# Substitutions in a nanobody designed against a PemK/MazF toxin

The starting design was a 125-residue nanobody, modelled with all three of its complementarity-determining regions (CDRs) against a PemK/MazF family toxin from a type II toxin-antitoxin system of Lactobacillaceae.

Target sequence: MAKKLYWAYVSFVDQPGGKERPVLYVREDQDSYFVYRLTTKFANKSPQIQKNYFEIIDWQAAGLPQKSCIDRGRINKLPRATTKLRHIGELTTHDIKRLAAFKS

Starting nanobody: QVQLQESGGGLVQPGSSLRLSCAASGFPFSFYAMHWVRQAPGKGPEWVSIIQAFFGIKNYATSVKGRFSISRDNPSKTLYLQMNSLRPEDSAVYYCARDAYDYYDDSFSLDILYRGQGTQVTVSS

Residues are numbered sequentially along each chain, without an antibody numbering scheme. Every structure and outcome described here is a computed prediction, and none was measured in a laboratory.

In CDR2, Phe54 and Phe55 lay against target strands bearing Trp7, Glu20 and Arg86, while the backbone of binder residues 53 to 55 hydrogen-bonded to that glutamate. In CDR3, Tyr101 covered a neighbouring target patch around Pro22. CDR1 met the target loop at Pro65 and Gln66. Each trial was compared with the baseline, the best design up to that point.

## Trial 1: I57E

Ile57 in CDR2, which rested against target Tyr9, became glutamate. The substitution seemed to hurt predicted binding and was discarded. The variant could not be placed reliably, but a charged carboxylate is probably a poor replacement for a hydrocarbon beside an aromatic ring.

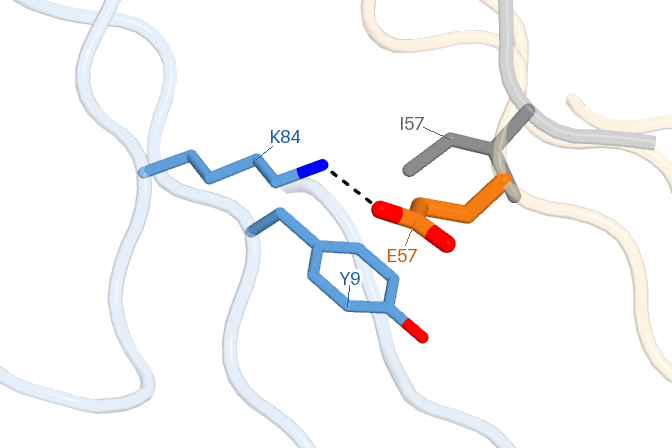
I57E beside target Tyr9 and Lys84, with the old side chain in gray, the new one in orange and target residues in blue. Here and below, any dashes link polar atoms that lie close in one sampled model; the text counts only contacts that most of the models share.

## Trial 2: Q52Y

Tyrosine replaced Gln52 in CDR2, which touched target Tyr9 and Glu20 and hydrogen-bonded to the target backbone at Gly18 and Glu20. The prediction placed Q52Y below the baseline. No dependable pose emerged. A rigid ring may be unable to reach backbone groups as the slender, flexible glutamine did.

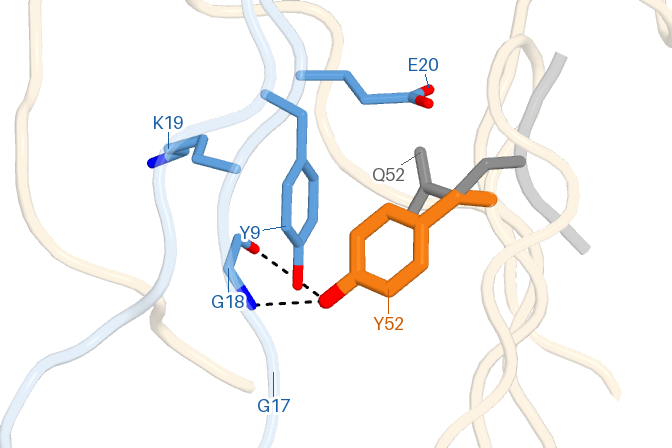
Q52Y with target Tyr9 and Gly17 through Glu20.

## Trial 3: F55Y

This substitution added a hydroxyl to Phe55, which sat among target Trp7, Tyr9, Glu20 and Lys84 through Arg86. Following F55Y, predicted binding was greatly reduced. The pose was uncertain, but the site may lack room for an extra polar group.

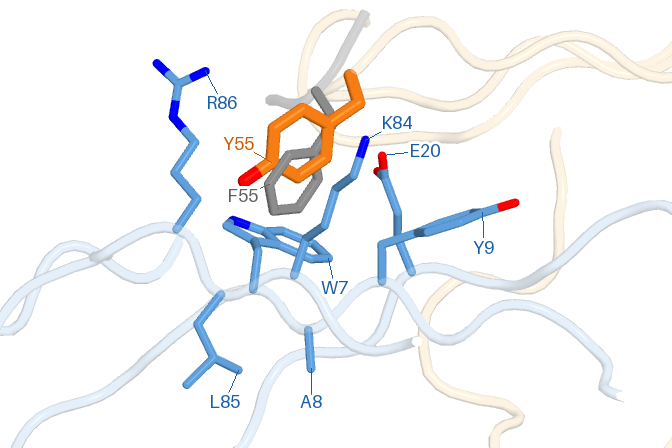
F55Y among target Trp7, Tyr9, Glu20 and Lys84 through Arg86.

## Trial 4: Y101G and D102W

In CDR3, Tyr101 became glycine and Asp102 became tryptophan. The tyrosine had covered target Trp7, Pro22, Thr40, Pro65 and Gln66, and the aspartate had hydrogen-bonded to target Thr39, Thr40 and Lys41. The pair appeared to help predicted binding and became the baseline.

Trp102 took over the tyrosine's patch and also reached target Arg21, while the Gly101 backbone hydrogen-bonded to target Lys19. Binder Trp47 and Asn59 gained contact with target Pro16. Glycine's flexibility may have let the loop present a ring from a new position, although this trial alone could not separate the two substitutions.

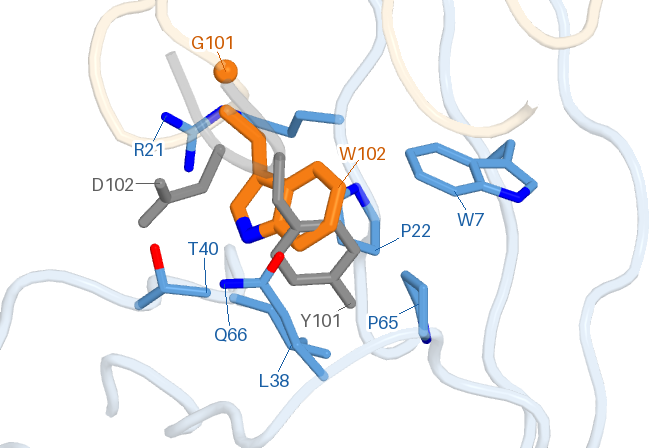
Y101G and D102W with target Trp7, Arg21, Pro22, Thr40, Pro65 and Gln66.

## Trial 5: W102F and Y103Q

Phenylalanine replaced the broadly engaged Trp102, and glutamine replaced Tyr103, which leaned on target Lys41. The modelled variant ranked below the baseline. Phe102 touched only target Pro65, and Gln103 made a backbone hydrogen bond to target Thr40. Reduced aromatic coverage was a plausible cause, with either substitution possibly responsible.

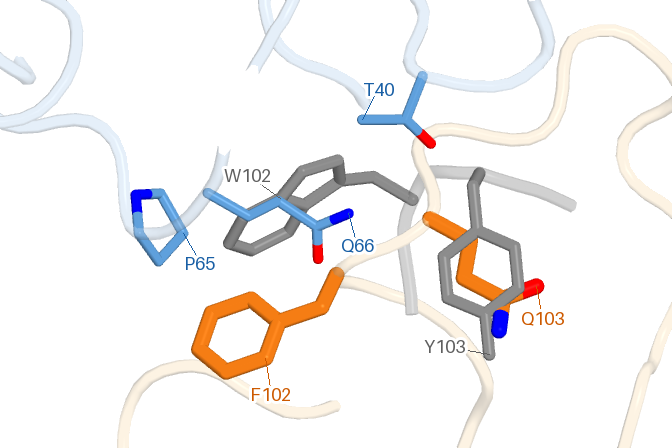
W102F and Y103Q near target Thr40, Pro65 and Gln66, with the old binder laid onto the new pose.

## Trial 6: W102D

Trp102, spread across the target patch from Trp7 to Gln66, was returned to aspartate. After this change predicted binding was enhanced, and the variant became the baseline.

The pose shifted. Asp102 hydrogen-bonded to target Thr40 and formed a salt bridge with target Lys41, while binder Tyr103 reached target Trp7. The design now differed from the start only by Y101G, which isolated that substitution as favorable. Removing Tyr101 probably let Tyr103 supply the ring while position 102 supplied a complementary charge.

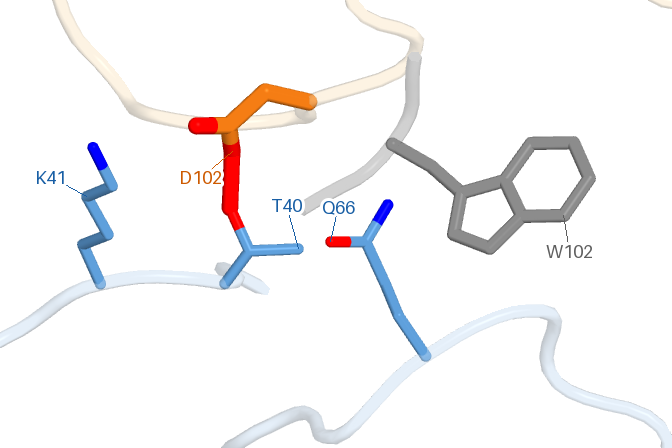
W102D near target Thr40, Lys41 and Gln66, with the old binder laid onto the new pose.

## Trial 7: F55L and D106F

Leucine replaced Phe55 in its site between target Trp7 and Arg86, and phenylalanine replaced CDR3 Asp106, which then only grazed target Phe12 and Gln15. Together they seemed to hurt predicted binding severely.

The nanobody shifted, and Leu55 lacked the ring's contacts with target Ala8, Lys84 and Leu85. Phe106 merely brushed target Lys19. Leucine may have underfilled its site, but the loss could not be assigned to one substitution.

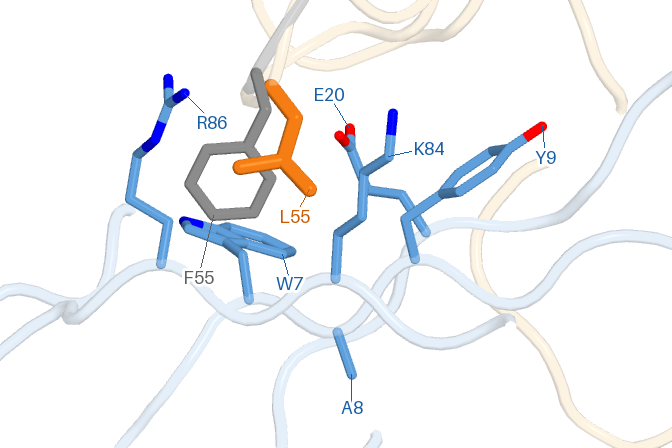
F55L near target Trp7, Tyr9, Glu20 and Arg86, with the old binder laid onto the new pose.

## Trial 8: Q52N and K58P

Gln52, which touched target Tyr9 and Lys19 and bonded to the backbone of target Glu20, was shortened to asparagine. Lys58, a CDR2 residue without a consistent partner, became proline. The calculation put the pair far below the baseline.

Asn52 lost both the hydrogen bond and the Lys19 contact, and Pro58 stayed off the target. The shorter amide may have fallen out of reach, the proline may have strained the backbone, or both.

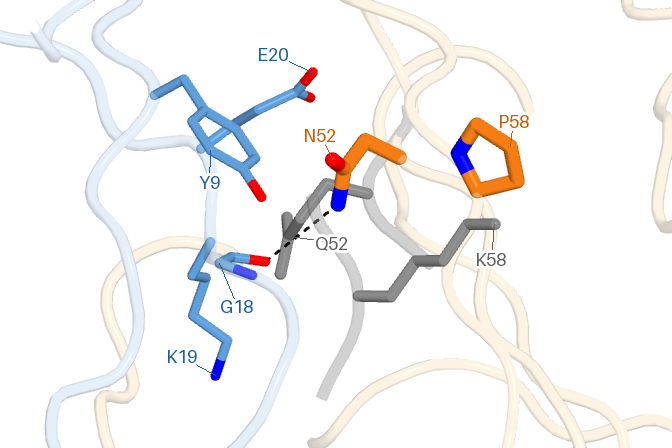
Q52N and K58P with target Tyr9, Gly18, Lys19 and Glu20.

## Trial 9: I112L

Ile112 in CDR3, which had no lasting contact with the target, became leucine. Predicted binding was essentially unaltered, and the baseline kept isoleucine. Leu112 also found no partner, consistent with a conservative change outside the interface.

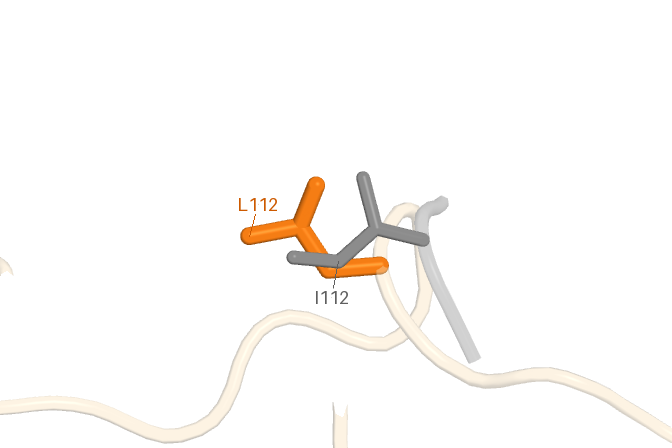
I112L, with no target residue close enough to be drawn.

## Trial 10: D102G

Glycine replaced Asp102, the partner of target Thr40 and Lys41. This appeared to harm predicted binding greatly. Gly102 only skimmed target Gln66, and binder Gly101 lost its hydrogen bond to that residue. The missing salt bridge and hydrogen bonds probably mattered, and consecutive glycines may also have loosened the loop.

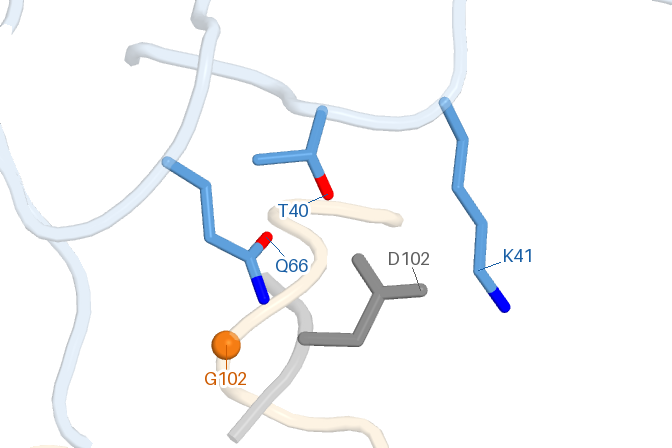
D102G with target Thr40, Lys41 and Gln66.

## Trial 11: I57P

Ile57, still against target Tyr9, became proline. The prediction ranked I57P far below the baseline and gave no trustworthy pose. Proline restricts the backbone and lacks an amide hydrogen, so it may have distorted CDR2 as well as removing isoleucine's packing.

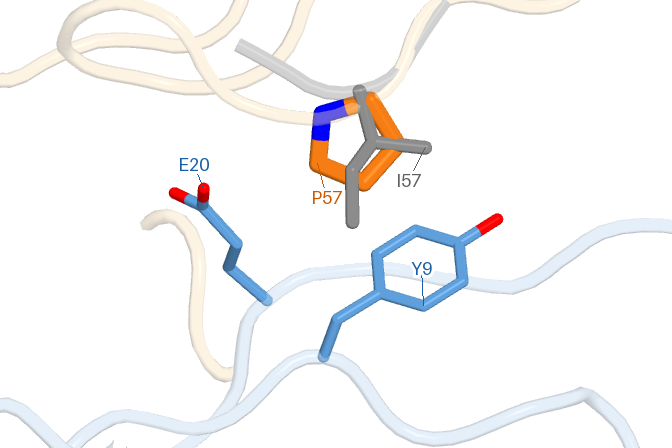
I57P near target Tyr9 and Glu20, with the variant laid onto the earlier design's pose.

## Trial 12: F54R

Arginine replaced Phe54, which lay against target Trp7, Glu20 and Arg86. Following F54R, modelled binding was reduced. Arg54 kept the first two contacts but no longer packed against Arg86, although its backbone hydrogen-bonded to it. A positive side chain probably suits that neighbouring arginine less well than a neutral ring does.

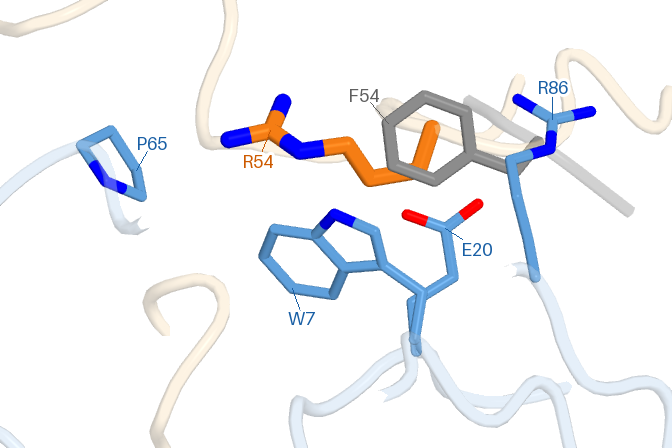
F54R with target Trp7, Glu20, Pro65 and Arg86.

## Trial 13: F31N

Phe31 in CDR1, by now in only glancing contact with target Arg86, became asparagine. The substitution seemed to help predicted binding and was carried into the baseline. Asn31 had no steady partner on the target, so the contacts did not explain the gain.

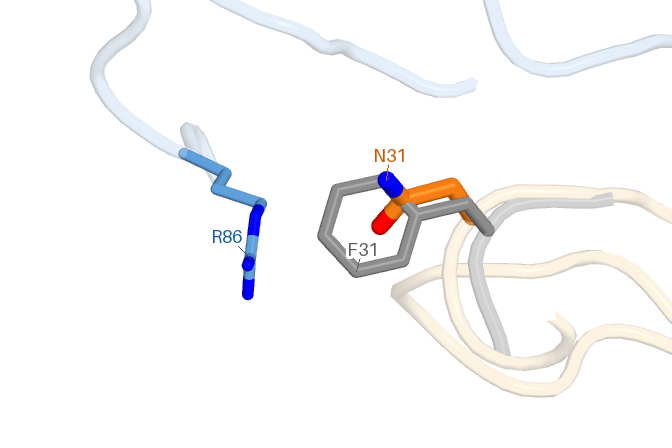
F31N with target Arg86.

## Trial 14: F55Y

Tyrosine was introduced at position 55 of the updated baseline, where phenylalanine touched target Trp7, Ala8, Glu20 and Lys84 through Arg86. The computed result fell far below the baseline.

Tyr55 hydrogen-bonded to the backbone of target Arg86 but no longer packed against Trp7, Ala8, Glu20 or Leu85. Accommodating the hydroxyl apparently displaced the ring, an interpretation that also fits trial 3.

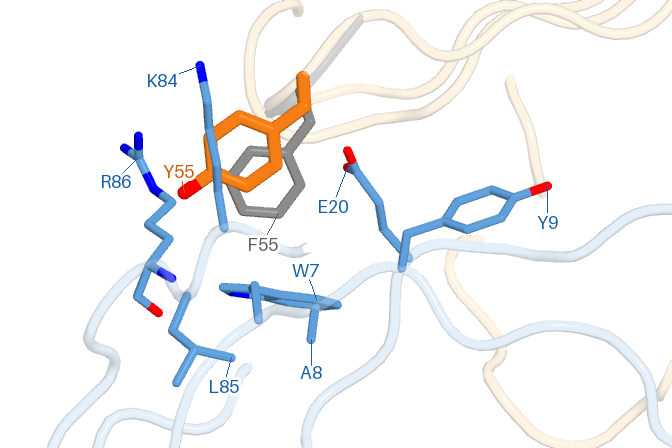
F55Y among target Trp7, Ala8, Glu20 and Lys84 through Arg86.

## Trial 15: Y103Q

Glutamine replaced Tyr103, which now covered target Trp7, Arg21, Pro22, Leu38 through Thr40 and Gln66, made several backbone hydrogen bonds and also bonded to target Ser68. With Y103Q, predicted binding dropped sharply, and no reliable pose was found. Glutamine probably could not fill the broad surface left by the ring.

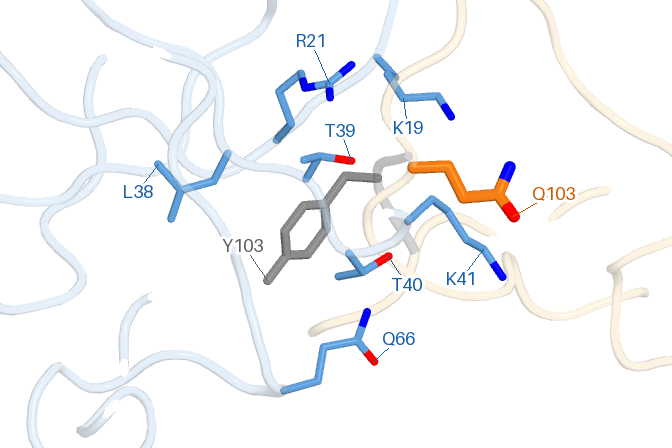
Y103Q with target Arg21, Leu38 through Lys41 and Gln66.

## Trial 16: N59R and D106I

Asn59 in CDR2, lightly touching target Tyr9, Gly17 and Gly18, became arginine, and Asp106 became isoleucine. In this baseline Asp106 formed salt bridges with target Arg21 and Arg37 and engaged target Phe12, Val13 and Gln15. The pair seemed very damaging to predicted binding.

The variant could not be positioned with confidence. Removing a negative charge beside two arginines was a likely cost, although the bulky Arg59 may have contributed.

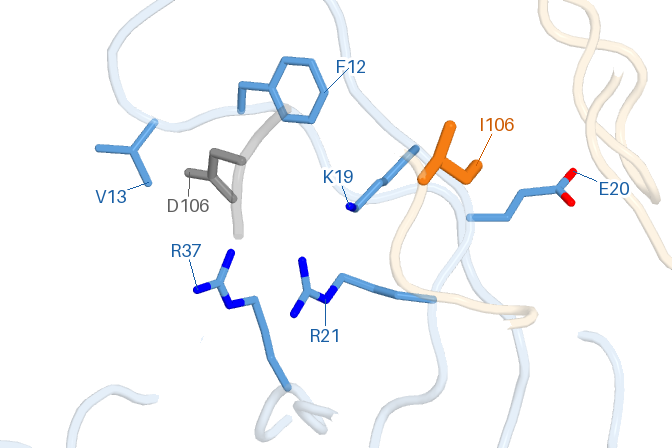
D106I near target Phe12, Val13, Arg21 and Arg37, with the variant laid onto the earlier design's pose.

## Trial 17: F55Q and I57W

Phe55, seated between target Trp7 and Arg86, became glutamine, and Ile57, beside target Tyr9, became tryptophan. Modelling placed the pair far below the baseline, without a convincing pose. Lost nonpolar packing at position 55 and crowding at position 57 were both possible causes.

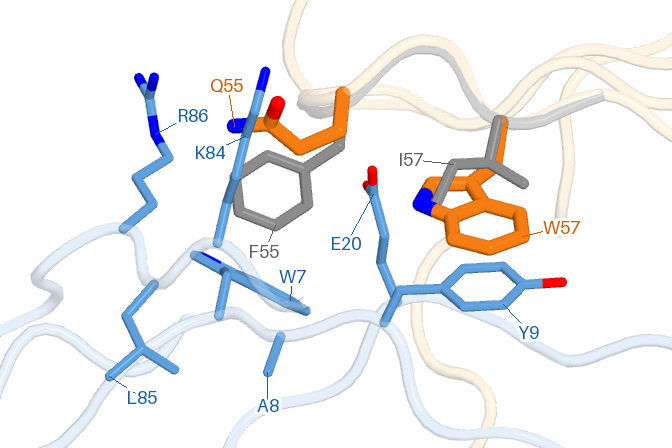
F55Q and I57W near target Trp7, Tyr9, Glu20 and Arg86, with the variant laid onto the earlier design's pose.

## Trial 18: Q52F and Y103G

Phenylalanine replaced Gln52, which bonded to the backbone of target Glu20, and glycine replaced Tyr103 on the patch around target Pro22. Afterwards predicted binding was much weaker, and the pose was unresolved. The loss of an amide from one loop and a ring from the other could each have contributed.

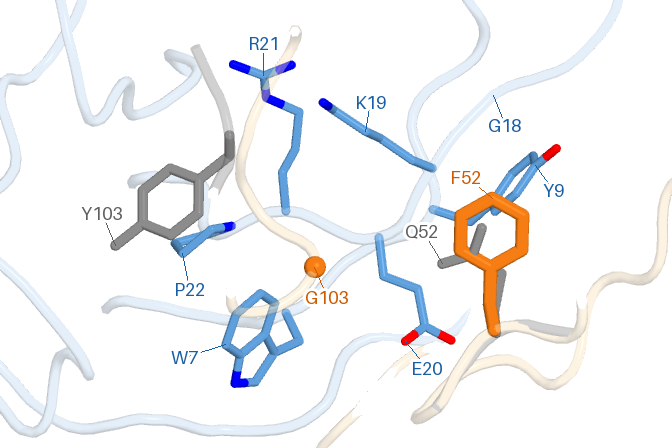
Q52F and Y103G near target Trp7, Tyr9 and Gly18 through Pro22, with the variant laid onto the earlier design's pose.

## Trial 19: Y103F

This substitution removed only the hydroxyl of Tyr103, whose many target partners included Leu38, Gln66 and Ser68. It appeared to hurt predicted binding severely.

Phe103 retained much of the packing but lost those three partners, and new salt bridges from binder Asp105 to target Arg21 and Arg37 did not compensate. The hydroxyl's bond to Ser68 probably helped seat the ring.

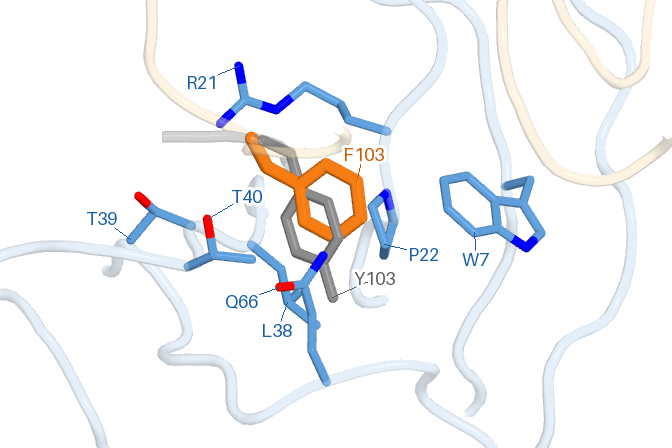
Y103F with target Trp7, Arg21, Pro22, Leu38 through Thr40 and Gln66.

## The final design: F31N and Y101G

The best design came from trial 13. It differed from the start only by F31N and Y101G, since position 102 had returned to aspartate. It ranked far above the start, and its interface was predicted with moderate confidence.

Final nanobody: QVQLQESGGGLVQPGSSLRLSCAASGFPFSNYAMHWVRQAPGKGPEWVSIIQAFFGIKNYATSVKGRFSISRDNPSKTLYLQMNSLRPEDSAVYYCARDAGDYYDDSFSLDILYRGQGTQVTVSS

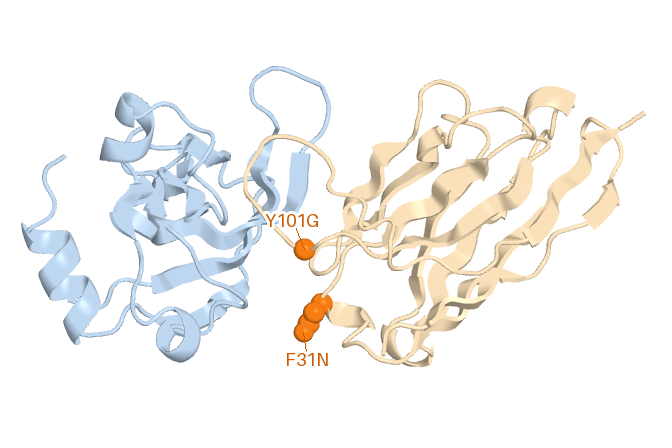
The whole final complex, with the target in pale blue, the binder in pale orange and the side chains that differ from the start as orange spheres.

## What this target wants from a binder

The predictions favored two aromatic anchors with different requirements. Binder position 55 preferred phenylalanine, with no hydroxyl, between target Trp7 and Lys84 through Arg86. Binder position 103 preferred tyrosine, hydroxyl included, covering target Pro22 and reaching Ser68. Glycine at binder position 101 appeared to make room for that tyrosine.

Around these anchors, the favored binder had Phe54 against target Arg86, Ile57 against target Tyr9 and Gln52 reaching the target backbone. Acidic CDR3 residues met the target's basic ones, with Asp102 facing Lys41 and Asp106 facing Arg21 and Arg37, though Asp106 was never changed alone. At the binder's periphery, asparagine was preferred to phenylalanine at position 31.

The predictions argued against adding a hydroxyl at position 55 or removing one at 103. They also disfavored tyrosine at 52, arginine at 54, glutamate or proline at 57, and glycine at 102.